User: A proline sits beside a phenylalanine in a surface loop of my target, transcription elongation factor GreA from the Terrabacteria group. How does this antibody Fv meet that site?

Target: MKEKQQHLTLEGIKKFQDELEFLTQVKMEEIKEKLQEARAQGDLSENAEYDAAREEQAIVYERIQELQFILKNAVVIESDETSDIINIGSTVTYKNDESTEKETFKIVGSAEANPFDNKISNESPIAQALLGKRQGESVNVSTPKGIITVSIIEVQ

Starting design: VH: QVQLQESGPGLVKPSETLSLTCTVSGGSMSSSYYRFGWIRQPPGKGLEWIGSINYRGSANYNPSLKSRVTISVDTSKNQFSLKMNSMTAADTAVYYCARAVSWYSSLFPFFFSGNRQYWGQGTLVTVSS VL: QSALTQPPSVSGAPGQRVAISCTGSSANIGAGYAVHWYQQLPRTAPKLLIYGNSNRRSGVPDRFSGSQSGTSASLVITGLQPEDEADYFCQSLDRSLKAVVFGTGTKVTVL

Predicted structure:
Amino acid sequence: MKEKQQHLTLEGIKKFQDELEFLTQVKMEEIKEKLQEARAQGDLSENAEYDAAREEQAIVYERIQELQFILKNAVVIESDETSDIINIGSTVTYKNDESTEKETFKIVGSAEANPFDNKISNESPIAQALLGKRQGESVNVSTPKGIITVSIIEVQ
Amino acid sequence: QVQLQESGPGLVKPSETLSLTCTVSGGSMSSSYYRFGWIRQPPGKGLEWIGSINYRGSANYNPSLKSRVTISVDTSKNQFSLKMNSMTAADTAVYYCARAVSWYSSLFPFFFSGNRQYWGQGTLVTVSS
Amino acid sequence: QSALTQPPSVSGAPGQRVAISCTGSSANIGAGYAVHWYQQLPRTAPKLLIYGNSNRRSGVPDRFSGSQSGTSASLVITGLQPEDEADYFCQSLDRSLKAVVFGTGTKVTVL
């Protein structure tokens, strides 16, 4: 029941504010017009246009509620470009000591996590193990298969 | 009431191209929040995501299939399509189309809101000589 | 092998509790990507049951619950009913594969 902080970059906040403004001021008004036009057709009982507009309204309303929650609970993370300490917003390159391959991802708040942009949630186990660490450190990460050791190669 | 229906051939010869179409009725395709996907299931086996597309034509593909798969959309016909080249016996499966609401929120990344996810009934495609 | 691994089968008598695990990795569940659960009755399309780790789809009985911890997730069915006999799949996103990934599937048998 406790409110959960939503750690966001400045870019993330602006993106969500713009989306919220568009949905409330443009998209909902368009849907309202579609509903009025569909009802005015009068022929009515098989009103697929009305049903589609109502579904869209529900979808947009749910998104508005989510964005309002995210923004209400937002905590802005300021970038510290001179720090080699991992924080939310950091891009981290690390290597699993059992592998020669490096992995790079950006640690973001849960609302911004996206695998297609290599963004992971700050709440994830790997991010939790890395937060507060610095370039050059090795950390142990608990996995279902056991503890692995990762080496932090670069922090940006 | 949103309904999705797959259509296309049930039998494809090896090396030929599969072409399937999914028709969306009772709902709109024109929202940036909708993703239209293709998923397949070999008989007695699990589900494999093939790819998805939005109404503007921006597609994402399973990298294991990307070289031979194309997904397209035609909003004027309320349809989206799958083409898969170079079919083999390993591609025999039930093919499903689906619509989901998708935005990459940390709370509900991809396939957000279960009340807005719809699947077609599936169509069996057999690859055989 | 598979990005999300499930036991091939579980069974229980009516009224009992069964649990289905979904074991992932730091590239998927462990990266903070949500887990969704599908029920597939024989010869039907999969139906979304649980989304966002623990949210029941409208109309799903409260005897179904989902949870996530670390790199794994679990679906629990309490008060098992004969109509619960089906295949169950977990699903997430994977940043290494750049793909939607499904679990290997679990057949639930009601004894």

Reply: VL lies against that loop, around target Pro115, while VH meets a glutamate-rich helical face around target Ile59. All structures and binding outcomes here are computed, not measured. Numbering runs sequentially along each chain.

User: Would VL Lys98→Asn impair recognition of the target?

Reply: Yes, predicted recognition suffers. The lysine hydrogen-bonds to target Asn118 and the backbone of Pro115, and rests against Phe116. Asparagine may be too short to span them, though the variant yields no reliable pose. The starting design remains the baseline.

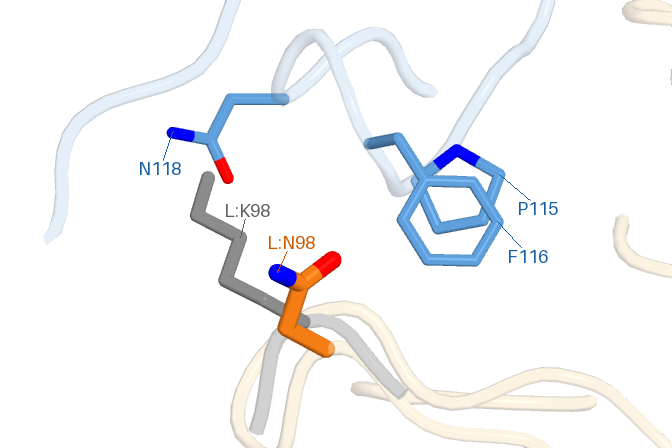
VL Lys98→Asn, with the old side chain gray, the new one orange, and target Pro115, Phe116 and Asn118 blue. Dashes in these pictures mark polar contacts in a single prediction; some don't hold up in repeat predictions, and the text doesn't count them.

User: Should I expect VH Ser105→Gly to boost binding?

Reply: No, expect little change. Glycine gives up the serine's hydrogen bond to target Glu66, which suggests that bond is dispensable. The baseline keeps serine.

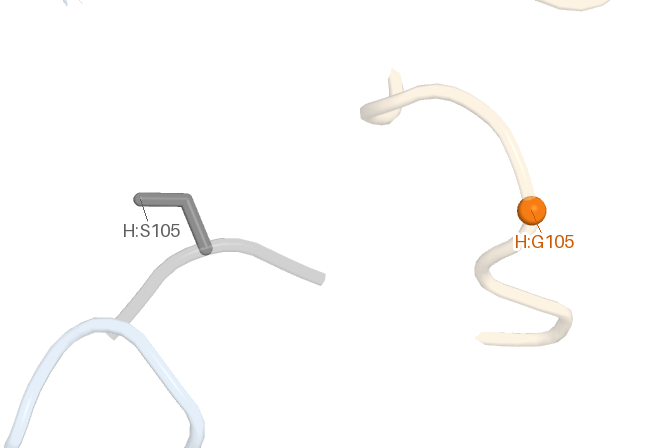
VH Ser105→Gly, with the old binder laid onto the new pose.

User: Does VH Arg99→Asp hurt or help?

Reply: It hurts predicted binding, so arginine stays. Arginine forms a salt bridge with target Glu55. The variant cannot be placed with confidence, but an acid facing another acid would plausibly turn attraction into repulsion.

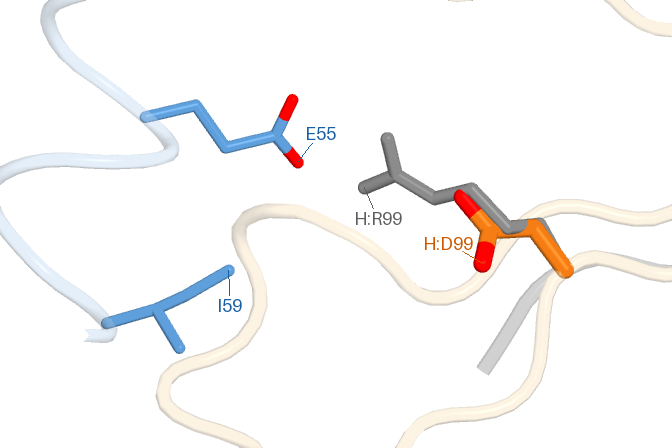
VH Arg99→Asp beside target Glu55 and Ile59.

User: VH Tyr104→Ala would impair recognition. True?

Reply: Not true; modelled recognition holds steady. The ring leans on target Asn114, whereas alanine makes no lasting contact, so that packing seems to add little. The mutation is not carried forward.

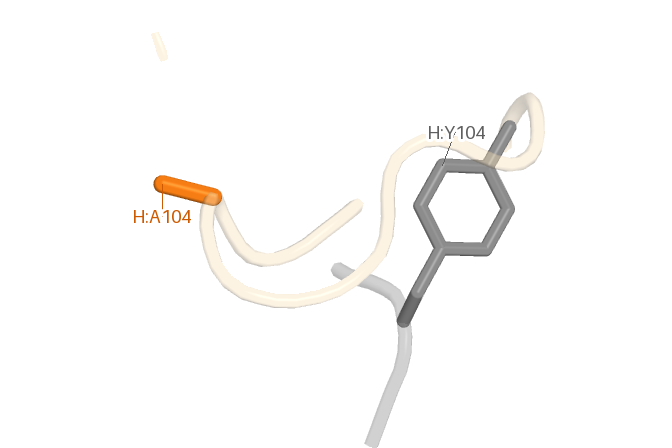
VH Tyr104→Ala, with the old binder superimposed on the new pose.

User: Is VH Trp103→Glu likely to boost binding?

Reply: No, expect a steep decline. This CDR-H3 tryptophan covers target Ile59 and Arg63 and hydrogen-bonds to Glu66. No dependable pose emerges with glutamate, which probably sacrifices that cover while bringing negative charge to an acidic helix. Tryptophan stays.

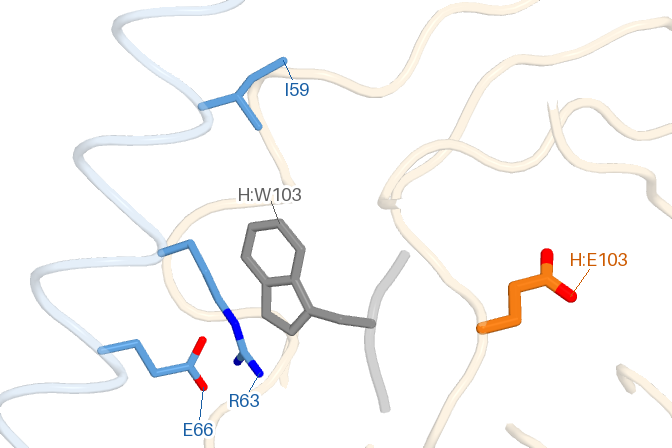
VH Trp103→Glu overlaid on the baseline pose, with target Ile59, Arg63 and Glu66.

User: Say whether VL Tyr33→Ser hurts or helps.

Reply: It hurts predicted binding badly and is dropped. The tyrosine lies across target Ala113, Asn114 and Pro115 and hydrogen-bonds to the backbone of Lys119. The variant's placement is uncertain, but serine presumably can neither fill that space nor reach as far with its hydroxyl.

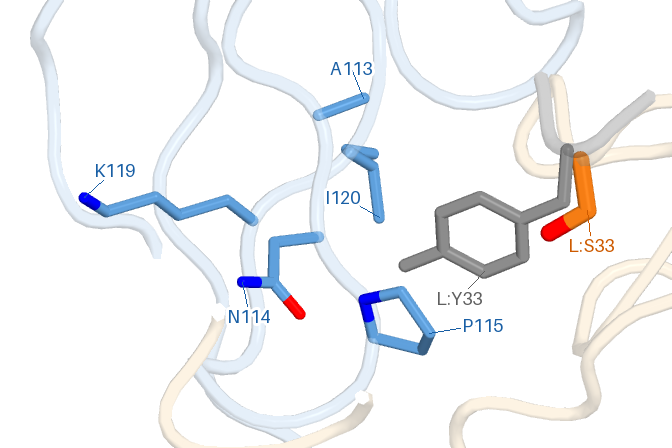
VL Tyr33→Ser overlaid on the baseline pose, with target Ala113, Asn114, Pro115 and Lys119.

User: Is it true that VH Arg116→Val would impair recognition?

Reply: True, predicted recognition falls sharply. Arginine both pairs with target Glu62 and presses against Ile59. Short, uncharged valine cannot form the salt bridge and may lose the packing too, though there is no trustworthy pose to check. The baseline stands.

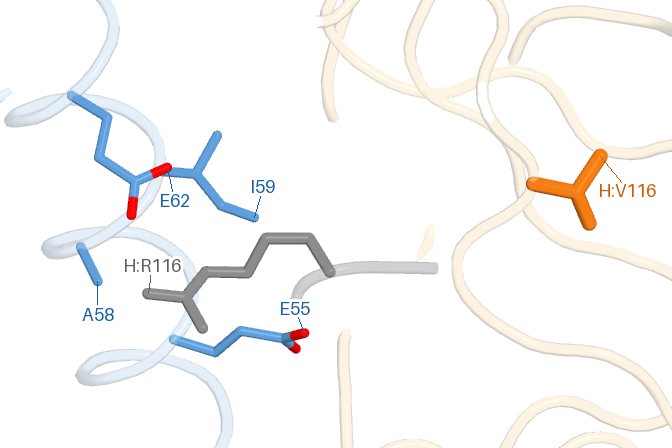
VH Arg116→Val overlaid on the baseline pose, with target Glu55, Ala58, Ile59 and Glu62.

User: Should I expect a boost from VH Phe112→Arg?

Reply: Yes, a boost is predicted, and this becomes the baseline. Phenylalanine only grazes target Glu62 and Glu66, and arginine holds no persistent contact, so the contacts don't explain the gain. Longer-range attraction to the acidic helix is one possibility.

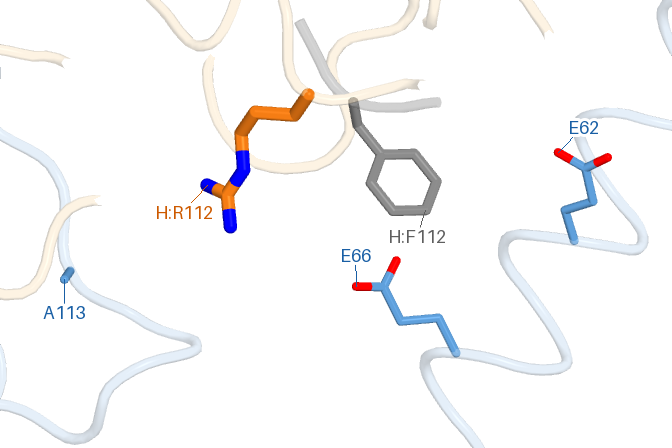
VH Phe112→Arg with target Glu62, Glu66 and Ala113.

User: Does VH Arg99→Lys help or hurt?

Reply: Neither, by prediction. Lysine preserves the salt bridge to target Glu55. Together with the aspartate step, this suggests that positive charge matters here more than the exact side chain. The baseline keeps arginine.

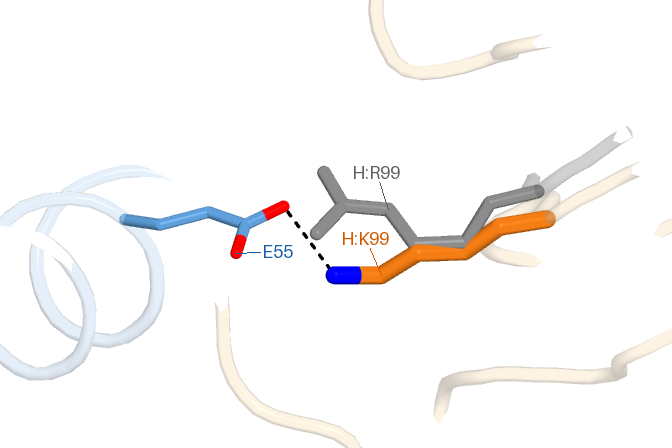
VH Arg99→Lys beside target Glu55.

User: VH Leu107→Phe would weaken recognition. True?

Reply: Not true; computed recognition is about the same. Leucine has no regular partner, while phenylalanine reaches target Ser110. A ring against a small polar residue apparently earns little, and leucine stays.

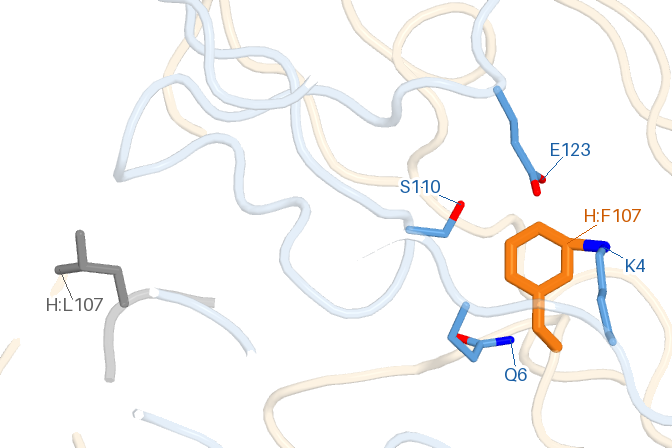
VH Leu107→Phe, the old binder laid onto the new pose, with target Lys4, Gln6, Ser110 and Glu123.

User: Would VL Leu93→Trp strengthen binding?

Reply: No, expect a decline. Leucine sits against target Pro115, and tryptophan adds Phe116. VH Ser28 and Leu107 also pick up target Glu56 and Ser110, respectively. However, VL Ala31 loses its backbone hydrogen bond with target Ser121, and VL Tyr33 comes off target Ala113 and Asn114. The larger ring seems to dislodge CDR-L1, so leucine is retained.

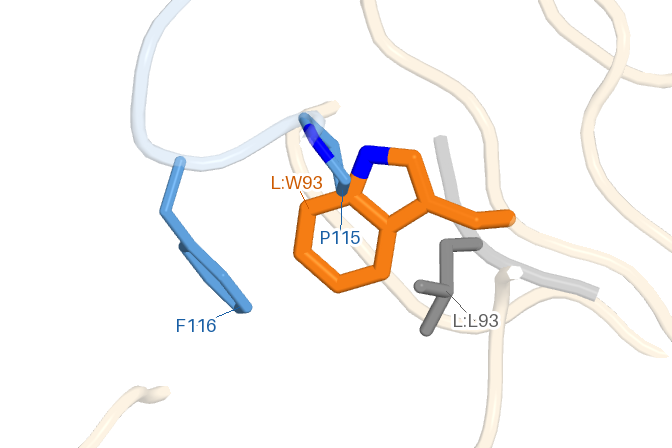
VL Leu93→Trp with target Pro115 and Phe116.

User: Say whether VL Ser26→Tyr hurts or helps.

Reply: It helps predicted binding and joins the baseline. Serine has no stable contact, but tyrosine nestles against target Pro125, Ile126, Val141, Ser142 and Thr143, and hydrogen-bonds to the Ser142 backbone. VL Gly30 also gains a backbone hydrogen bond with target Ile126, and VH Leu107 meets target Ser110. The ring probably suits this largely nonpolar patch, with its hydroxyl available for exposed backbone.

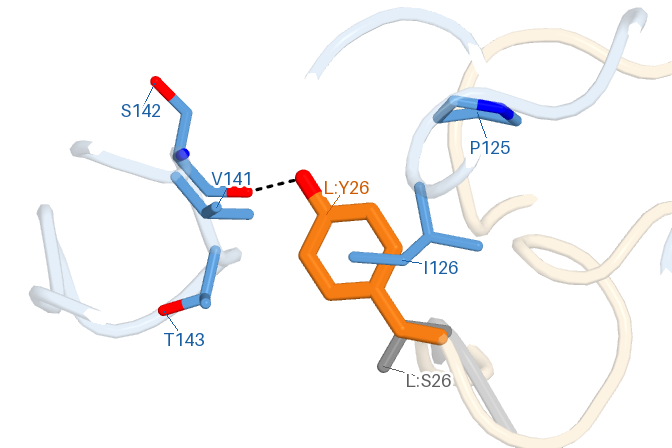
VL Ser26→Tyr with target Pro125, Ile126, Val141, Ser142 and Thr143.

User: Would VH Tyr33→Met impair recognition?

Reply: No, predicted recognition stays level. Tyrosine hydrogen-bonds to target Glu19 and also contacts Leu23, Ile59 and Arg63. Methionine keeps Ile59 and trades the rest for Glu56 and Val60. Meanwhile VH Tyr118 gains packing and a hydrogen bond with target Glu55, and VH Leu107 leaves target Ser110. Gains and losses appear to cancel, and tyrosine stays.

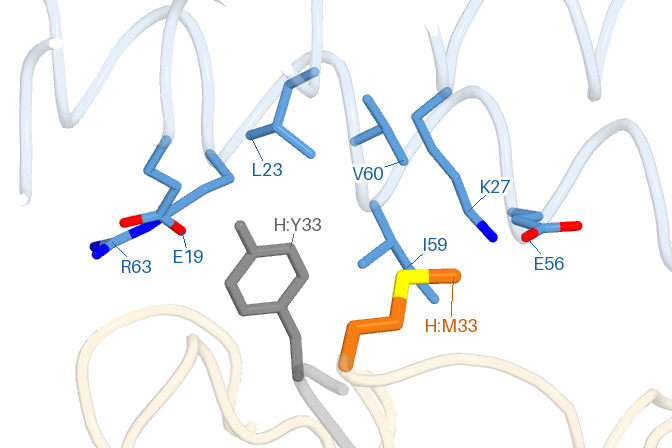
VH Tyr33→Met with target Glu19, Leu23, Glu56, Ile59, Val60 and Arg63.

User: Should I expect VL Arg95→Leu to boost binding?

Reply: Yes, expect a boost, and the mutation is kept. Arginine's salt bridge to target Glu103 disappears, but leucine holds on to Phe105 and Pro115 and adds Asn118. VL Ser96 now hydrogen-bonds to target Glu103, while VL Lys98 loses its bond to the target Pro115 backbone. Leucine may fit these nonpolar neighbours better, with the serine partly replacing the salt bridge.

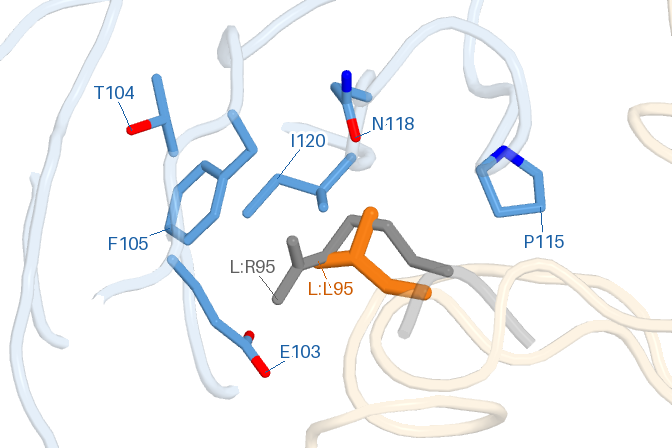
VL Arg95→Leu with target Glu103, Phe105, Pro115 and Asn118.

User: Which design comes out best overall?

Reply: The one combining VH Phe112→Arg, VL Ser26→Tyr and VL Arg95→Leu. Its predicted binding is far better than the starting design's, with moderate confidence in the modelled interface.

Final design: VH: QVQLQESGPGLVKPSETLSLTCTVSGGSMSSSYYRFGWIRQPPGKGLEWIGSINYRGSANYNPSLKSRVTISVDTSKNQFSLKMNSMTAADTAVYYCARAVSWYSSLFPFFRSGNRQYWGQGTLVTVSS VL: QSALTQPPSVSGAPGQRVAISCTGSYANIGAGYAVHWYQQLPRTAPKLLIYGNSNRRSGVPDRFSGSQSGTSASLVITGLQPEDEADYFCQSLDLSLKAVVFGTGTKVTVL

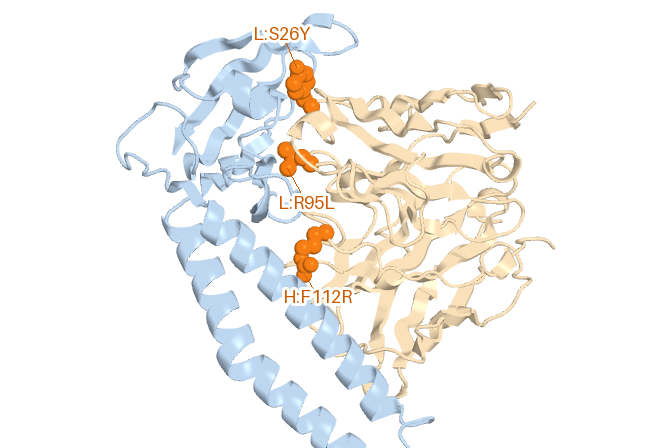
The whole final complex, target pale blue and binder pale orange, with side chains that differ from the start as orange spheres.

User: What does this target want from a binder?

Reply: Along the acidic helix, the predictions favor positive charge and broad packing: arginine or lysine at VH 99 for target Glu55, arginine at VH 116 for target Glu55 and Glu62, and tryptophan at VH 103 for target Arg63 and Glu66. Arginine is also preferred at VH 112, without a fixed partner.

Around the target's Pro115 loop, they favor tyrosine at VL 33, lysine at VL 98 and medium-sized nonpolar leucines at VL 93 and 95. Tyrosine at VL 26 extends the interface to target Pro125 and Val141. VH 33, 104, 105 and 107 each tolerate the one replacement tried.

They argue against acids at VH 99 or 103, shorter side chains at VH 116, VL 33 or VL 98, and a bulky ring at VL 93, where new contacts come at the expense of existing ones.